Interviewer: The target is a bacterial DUF1330 domain-containing protein.

Target sequence: MEAYFIISYDIVDFETFQNYPPAVLGILQQYGGELLVSDTDAVVIEGERKMMHAIIKFPSQEMAMECFNSEEYQAVRAFRVNSTKDNTVIMAKAFNPNA

Starting minibinder: GLSKEEKKLIKGFAKFIANLFKLAGGNPNMLEEAYNFFKAAFRMFKKEKIDEAAKELKKELKKEFKKKGLSEEEYEIAVKLVKKAAKEVKKELQ

All structures and binding effects here are computed predictions, not laboratory measurements.

What do the binder mutations Leu9Lys and Glu33Gln do?

Designer: Predicted affinity decreases, so the starting design remains the baseline, the one we build on. Leu9, in the binder's first helix, rests against target Phe14. Lysine loses that contact, as does binder Met44, while position 33 has no steady contact either way. A charge probably suits this aromatic patch poorly.

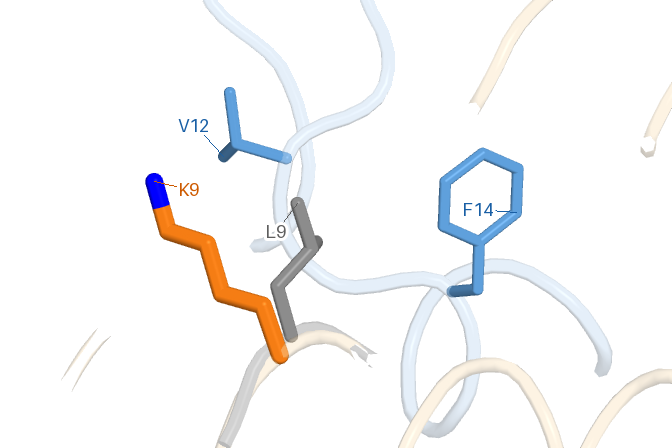
Leu9Lys near target Val12 and Phe14, with the old side chain gray, the new orange and the target's residues blue. In every panel, a dashed line is a polar contact in that particular model; the description keeps to bonds found in a majority of the models.

Interviewer: What about Lys7Leu, Asn19Val, Leu23Met and Asn36Asp?

Designer: Predicted binding is improved, and this becomes the baseline. Binder Val19 trades a hydrogen bond to target Gln18 for packing against Gln18 and Pro22, and binder Met23 reaches target Pro21 and Pro22. Covering these nonpolar rings plausibly helps, though no mutation is isolated. In the second helix, Asp36 adds contact with target Thr40 despite the nearby negative charges of Asp39 and Asp41. Position 7 stays unengaged.

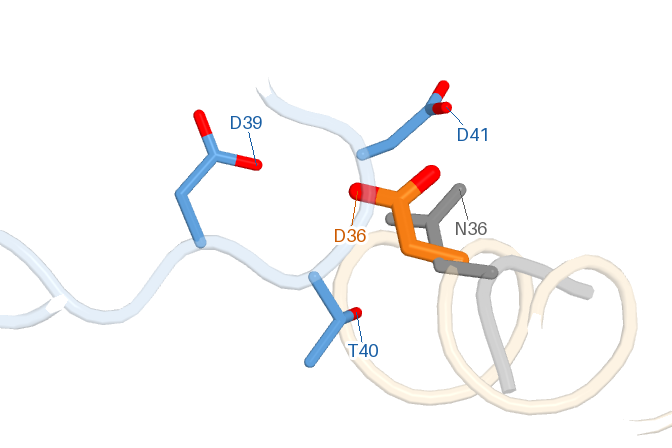
Asn36Asp beside target Asp39, Thr40 and Asp41.

Interviewer: And Asn29Val, Asp36Asn, Phe37Met and Met44Gln?

Designer: Predicted affinity decreases sharply. Position 36 loses target Thr40, position 37 loses target Ile11, and binder Val19 leaves both its partners. Binder Gln44 meets target Met51, and position 29 stays unengaged. Relieving the charge repulsion apparently cannot offset the lost packing.

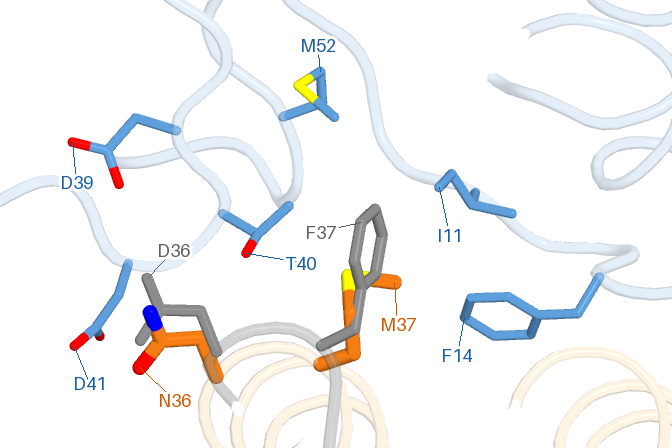
Phe37Met and Asp36Asn with target Ile11, Phe14, Thr40 and Asp41.

Interviewer: How do Lys15His and Phe37Leu fare?

Designer: Predicted binding is greatly reduced. Histidine gives up the salt bridge to target Glu15, and the smaller leucine keeps target Thr40 but loses Ile11 and Phe14. Contact with the target's prolines also thins. Either mutation could be responsible.

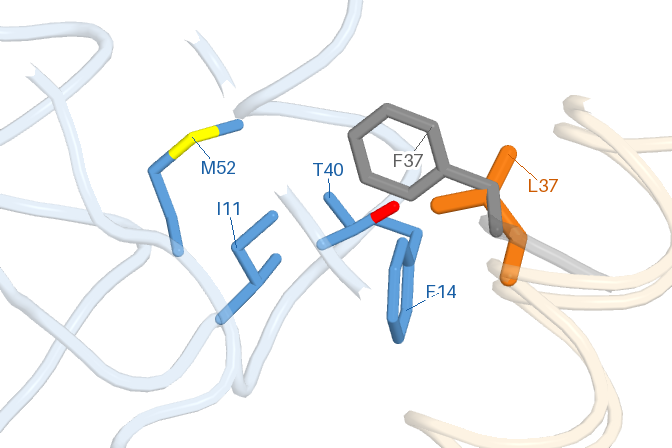
Phe37Leu among target Ile11, Phe14, Thr40 and Met52.

Interviewer: What happens with Asp36Ser and Lys68Leu?

Designer: There is a large decrease in predicted affinity. Serine only grazes target Thr40 and Asp41, and position 68, in the third helix, loses a faint contact with target Gln18. Binder Val19 and Met23 shed contacts too, suggesting a wider loosening.

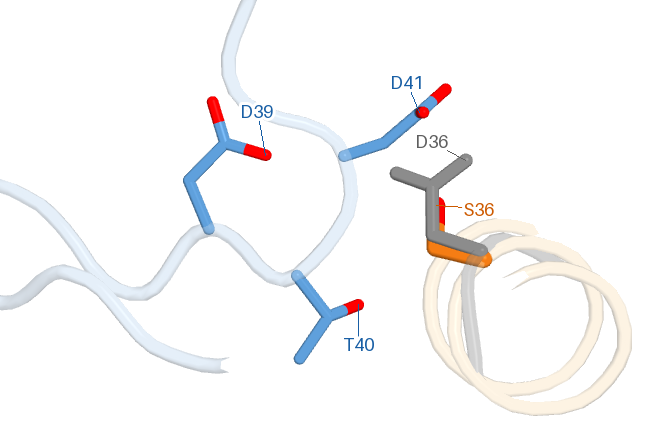
Asp36Ser next to target Asp39, Thr40 and Asp41.

Interviewer: This round combines Phe13Leu, Met23Leu, Asp36Asn and Phe37Trp.

Designer: Predicted binding is much reduced, and the binder has no reliable placement. All the replaced residues touch the target in the baseline. Tryptophan might crowd target Ile11 and Thr40, but there are no trustworthy new contacts to confirm it.

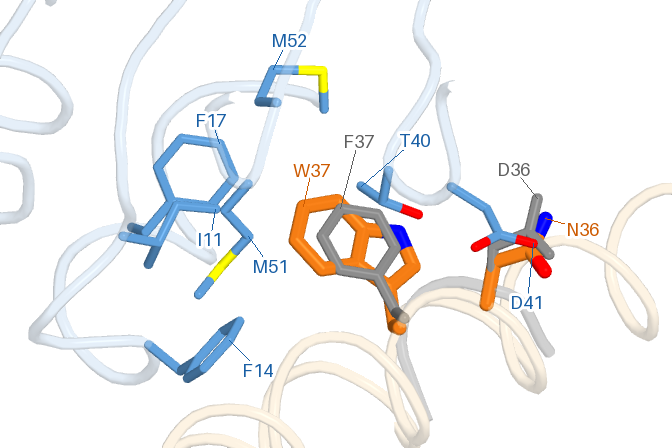
Phe37Trp and Asp36Asn with target Ile11, Phe14, Thr40 and Asp41.

Interviewer: And Gly12Tyr with Asp36Phe?

Designer: Predicted affinity decreases steeply, leaving the arrangement uncertain. Binder Gly12 lies close to target Phe14 and Glu15, and binder Asp36 sits against target Thr40 and Asp41. Either spot may lack room for a ring.

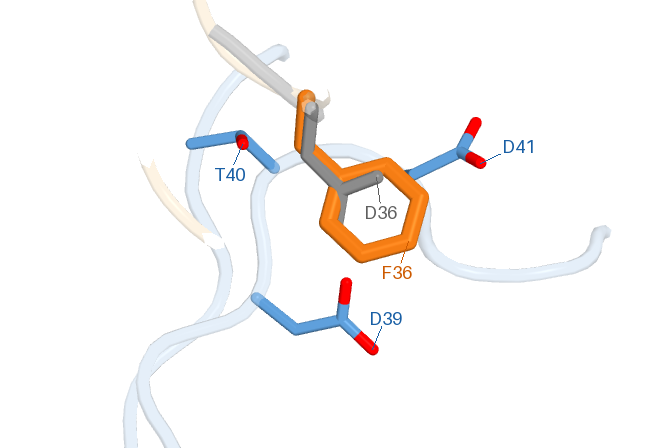
Asp36Phe laid onto the baseline pose, near target Asp39, Thr40 and Asp41.

Interviewer: What comes of Val19Leu, Met23Trp, Arg43Gln and Met44Tyr?

Designer: Predicted binding is strongly reduced, with no dependable pose. Larger side chains may overfill the space by the target's prolines, and neutral glutamine cannot keep arginine's salt bridge to target Asp41.

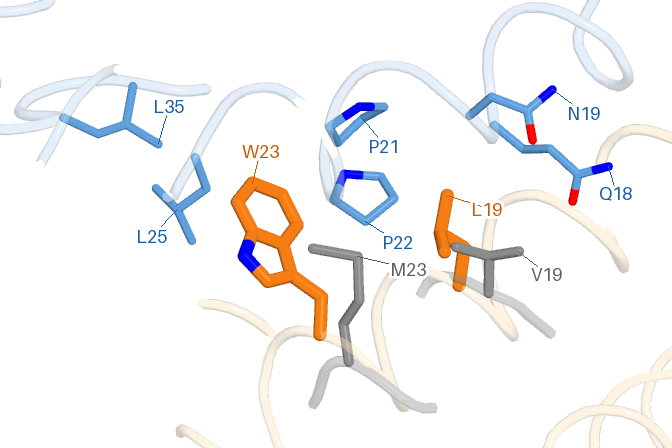
Met23Trp and Val19Leu around target Gln18, Pro21, Pro22 and Leu25.

Interviewer: How about Phe13Tyr and Lys68Tyr?

Designer: Predicted affinity decreases greatly, and the binder's position is unclear. Binder Phe13 normally lies against target Phe14, where an added hydroxyl could be costly to bury. The tyrosine at 68 could also be to blame.

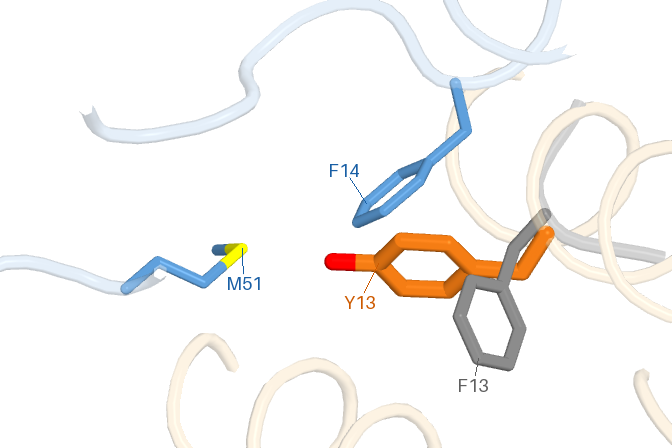
Phe13Tyr overlaid on the baseline pose, with target Phe14 and Met51.

Interviewer: What do Phe16Leu and Leu61Met do?

Designer: Predicted affinity increases, and both join the baseline. Binder Leu16 keeps the ring's contacts with target Phe14, Phe17 and Gln18. Binder Phe37 leaves target Phe14 and gains a backbone hydrogen bond to Thr40, while binder Met44 picks up that same target phenylalanine. The smaller leucine may let the helices settle better, although position 61, without a steady target contact, could contribute indirectly.

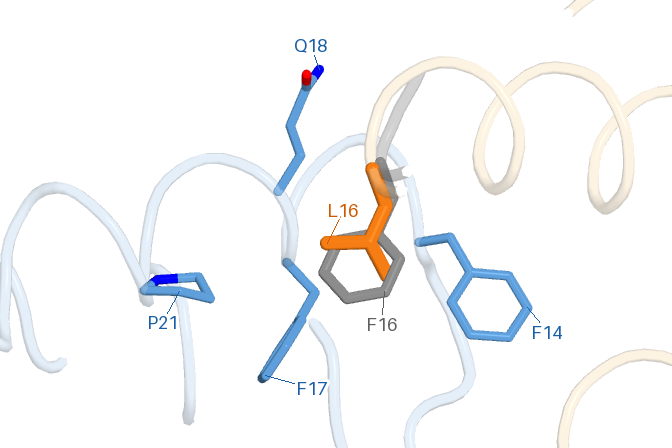
Phe16Leu with target Phe14, Phe17, Gln18 and Pro21.

Interviewer: And Phe13Leu with Phe37Met?

Designer: Predicted binding is essentially unchanged, so the baseline stays. Leucine still touches target Phe14, now joined by binder Ala41. Methionine loses target Met52 but keeps Ile11 and Thr40. Its earlier appearance came with a loss of that Ile11 contact, so its fit seems to depend on its neighbours.

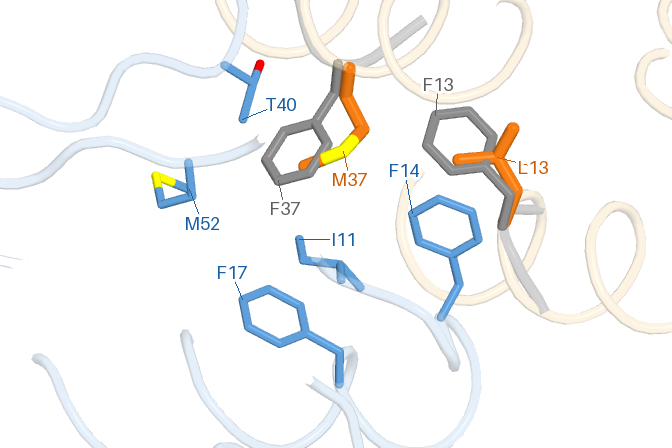
Phe37Met and Phe13Leu near target Ile11, Phe14, Thr40 and Met52.

Interviewer: The next round has Phe13Met, Leu16Phe, Met23Gln and Lys47Pro.

Designer: Predicted binding is heavily reduced. Polar glutamine loses methionine's contacts with target Pro21, Pro22 and Leu25, and the restored ring at 16 misses target Phe17. Position 13 still reaches target Phe14. Lost nonpolar packing is a likely cause, and proline may also disturb the third helix.

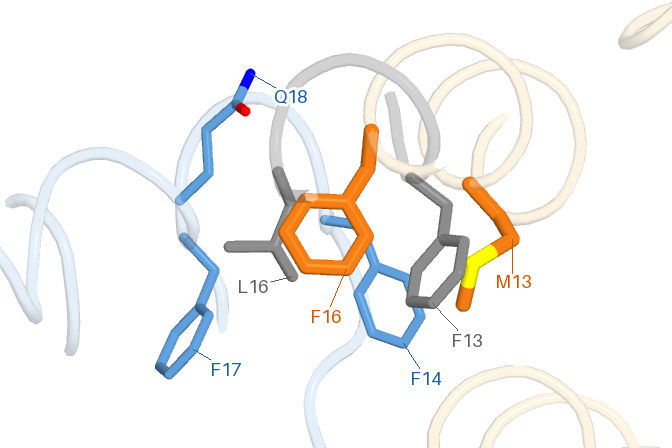
Leu16Phe and Phe13Met beside target Phe14, Phe17 and Gln18.

Interviewer: What if Phe13Leu comes with Glu33Gln?

Designer: Predicted affinity stays about level, and neither is kept. Leucine maintains contact with target Phe14, and glutamine forms a hydrogen bond to the backbone of target Ser38. That bond may merely replace one with water.

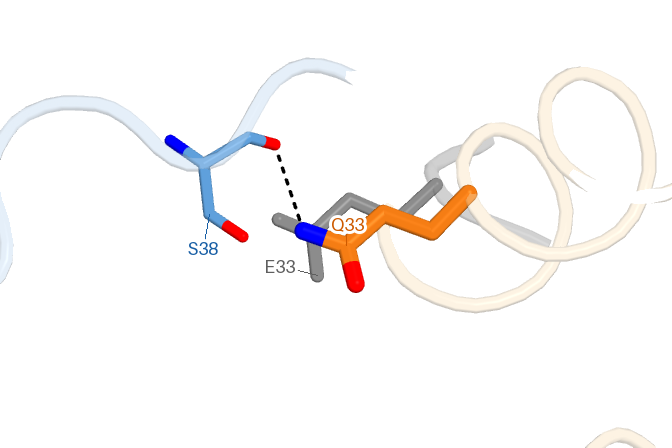
Glu33Gln next to target Ser38.

Interviewer: And Leu9Gln, Phe13Leu, Phe37Met and Val79Ala?

Designer: Predicted binding is roughly unchanged, so the baseline holds. Unlike lysine earlier, glutamine at 9 stays against target Phe14 and hydrogen-bonds to the backbone of Val12 and Phe14, which may compensate for its polarity. Position 13 keeps its contact, position 37 retains only target Thr40, and position 79 has no steady partner.

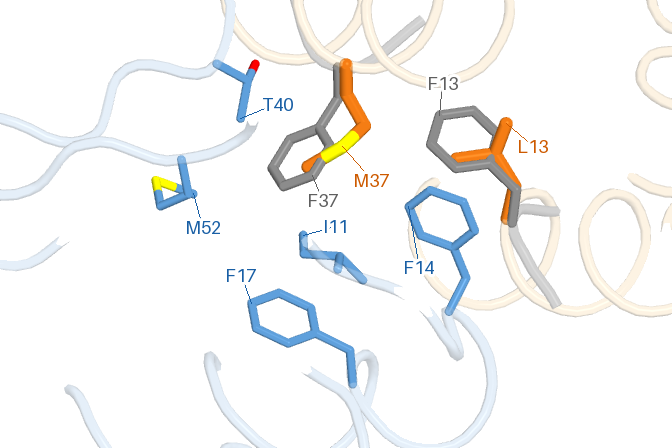
Phe37Met and Phe13Leu with target Ile11, Phe14, Phe17, Thr40 and Met52.

Interviewer: How do Gly12Ile, Lys15Arg, Leu16Tyr and Ala41Tyr turn out?

Designer: Predicted affinity decreases markedly, with no reliable complex. Every mutation adds bulk around target Phe14 and Glu15, so crowding is a reasonable guess.

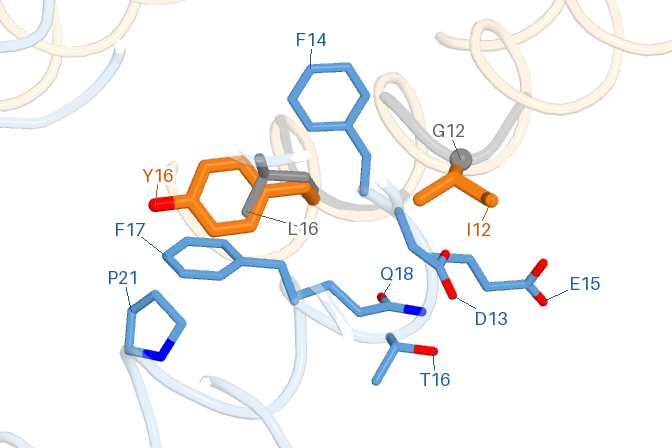
Leu16Tyr and Gly12Ile placed on the baseline pose, near target Phe14, Glu15, Phe17 and Gln18.

Interviewer: What about Phe13Leu and Ala41Gly?

Designer: Predicted binding is about the same, and neither is carried forward. Leucine again meets target Phe14, which glycine just brushes. Binder Phe37 regains that contact but loses its backbone hydrogen bond to target Thr40, perhaps an even trade.

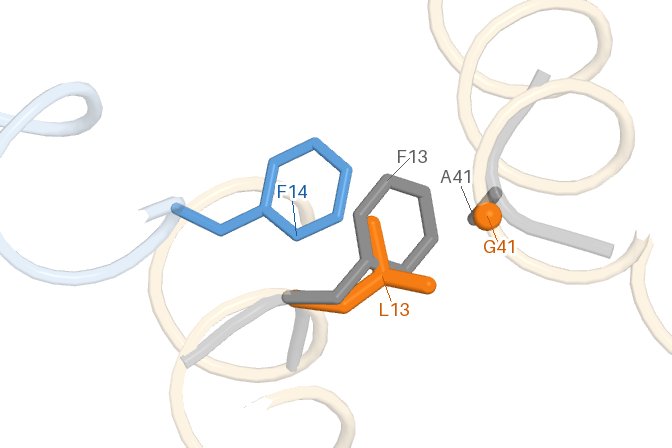
Phe13Leu and Ala41Gly around target Phe14.

Interviewer: And Gly12Asn, Phe13Tyr, Lys15Arg and Glu33Gly?

Designer: Predicted binding is severely reduced, and the pose is too uncertain to show why. Replacing glycine 12 and putting tyrosine at 13 both echo earlier losses near target Phe14. Glycine at 33 could also weaken the second helix.

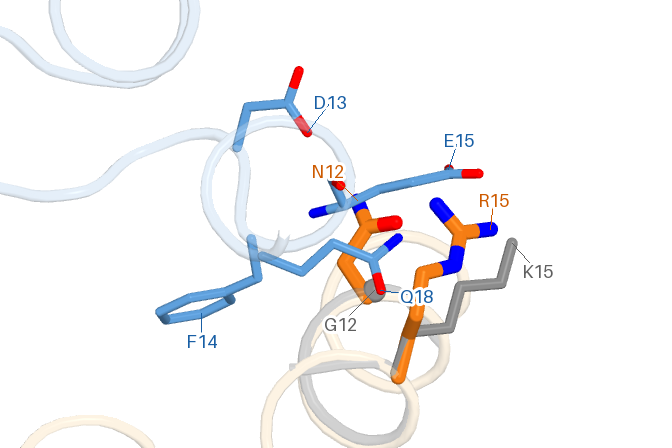
Lys15Arg and Gly12Asn laid onto the baseline pose, with target Asp13, Phe14, Glu15 and Gln18.

Interviewer: What follows from Gly12Met, Lys15Met, Ala40Val and Arg43Gly?

Designer: Predicted affinity decreases sharply, and the binder sits differently. Position 12 now touches target Pro21 and Leu25, and position 15 touches target Thr40. The salt bridges from 15 and 43 are gone, as is the contact between 40 and target Met51. The new packing seems a poor substitute.

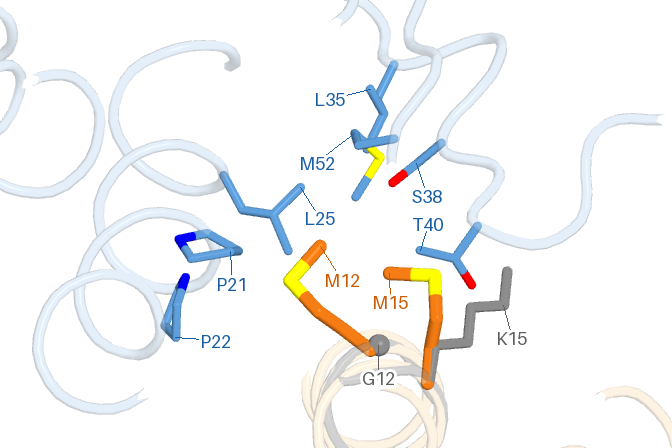
Lys15Met and Gly12Met near target Pro21, Leu25 and Thr40, with the old binder laid onto the new pose.

Interviewer: How about Phe13Gln, Val19His, Phe37Leu and Lys39Arg?

Designer: Predicted binding is greatly reduced, without a trustworthy placement. More polar side chains replace those facing target Phe14 and Pro22, which may be costly. Position 37 also shrinks, and the lysine paired with target Asp41 changes, so the causes cannot be separated.

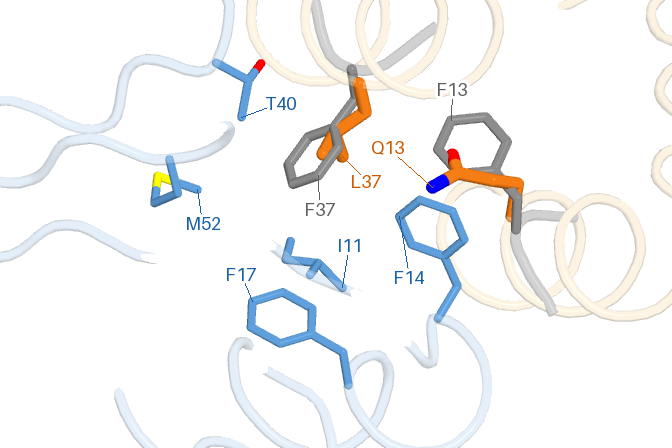
Phe37Leu and Phe13Gln overlaid on the baseline pose, near target Ile11, Phe14, Thr40 and Met52.

Interviewer: Which design is best overall?

Designer: The one carrying Lys7Leu, Phe16Leu, Asn19Val, Leu23Met, Asn36Asp and Leu61Met. Its predicted binding is greatly improved over the start, and its interface is modelled with confidence.

Final sequence: GLSKEELKLIKGFAKLIAVLFKMAGGNPNMLEEAYDFFKAAFRMFKKEKIDEAAKELKKEMKKEFKKKGLSEEEYEIAVKLVKKAAKEVKKELQ

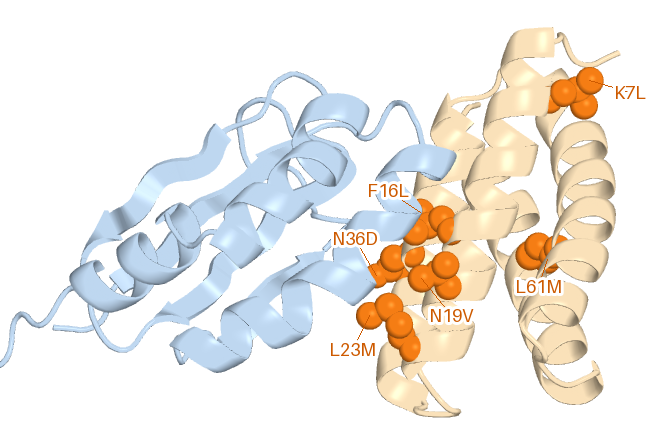
The final complex, with the target pale blue, the binder pale orange and side chains that differ from the start as orange spheres.

Interviewer: So what does this target want from a binder?

Designer: The predictions favor nonpolar packing bordered by salt bridges, though mutations always come in groups, so individual preferences are inferred. Binder Leu9, Phe13, Leu16 and Met44 surround target Phe14. Binder Val19 and Met23 cover the target's Pro21, Pro22 and Leu25 patch. Binder Phe37 lies against target Ile11, Thr40 and Met52, and the binder's small Ala40 meets target Met51.

At the edges, they favor positive side chains: binder Lys15 for target Glu15, and binder Lys39 and Arg43 for target Asp41. They also favor keeping binder Asp36 despite its acidic neighbours, which the contacts do not fully explain. Glutamine at 9, leucine at 13 and methionine at 37 are tolerated in some combinations.

They argue against replacing binder Gly12, putting lysine at 9, tyrosine or glutamine at 13, or leucine or tryptophan at 37, and against polar or bulkier replacements facing the target's prolines.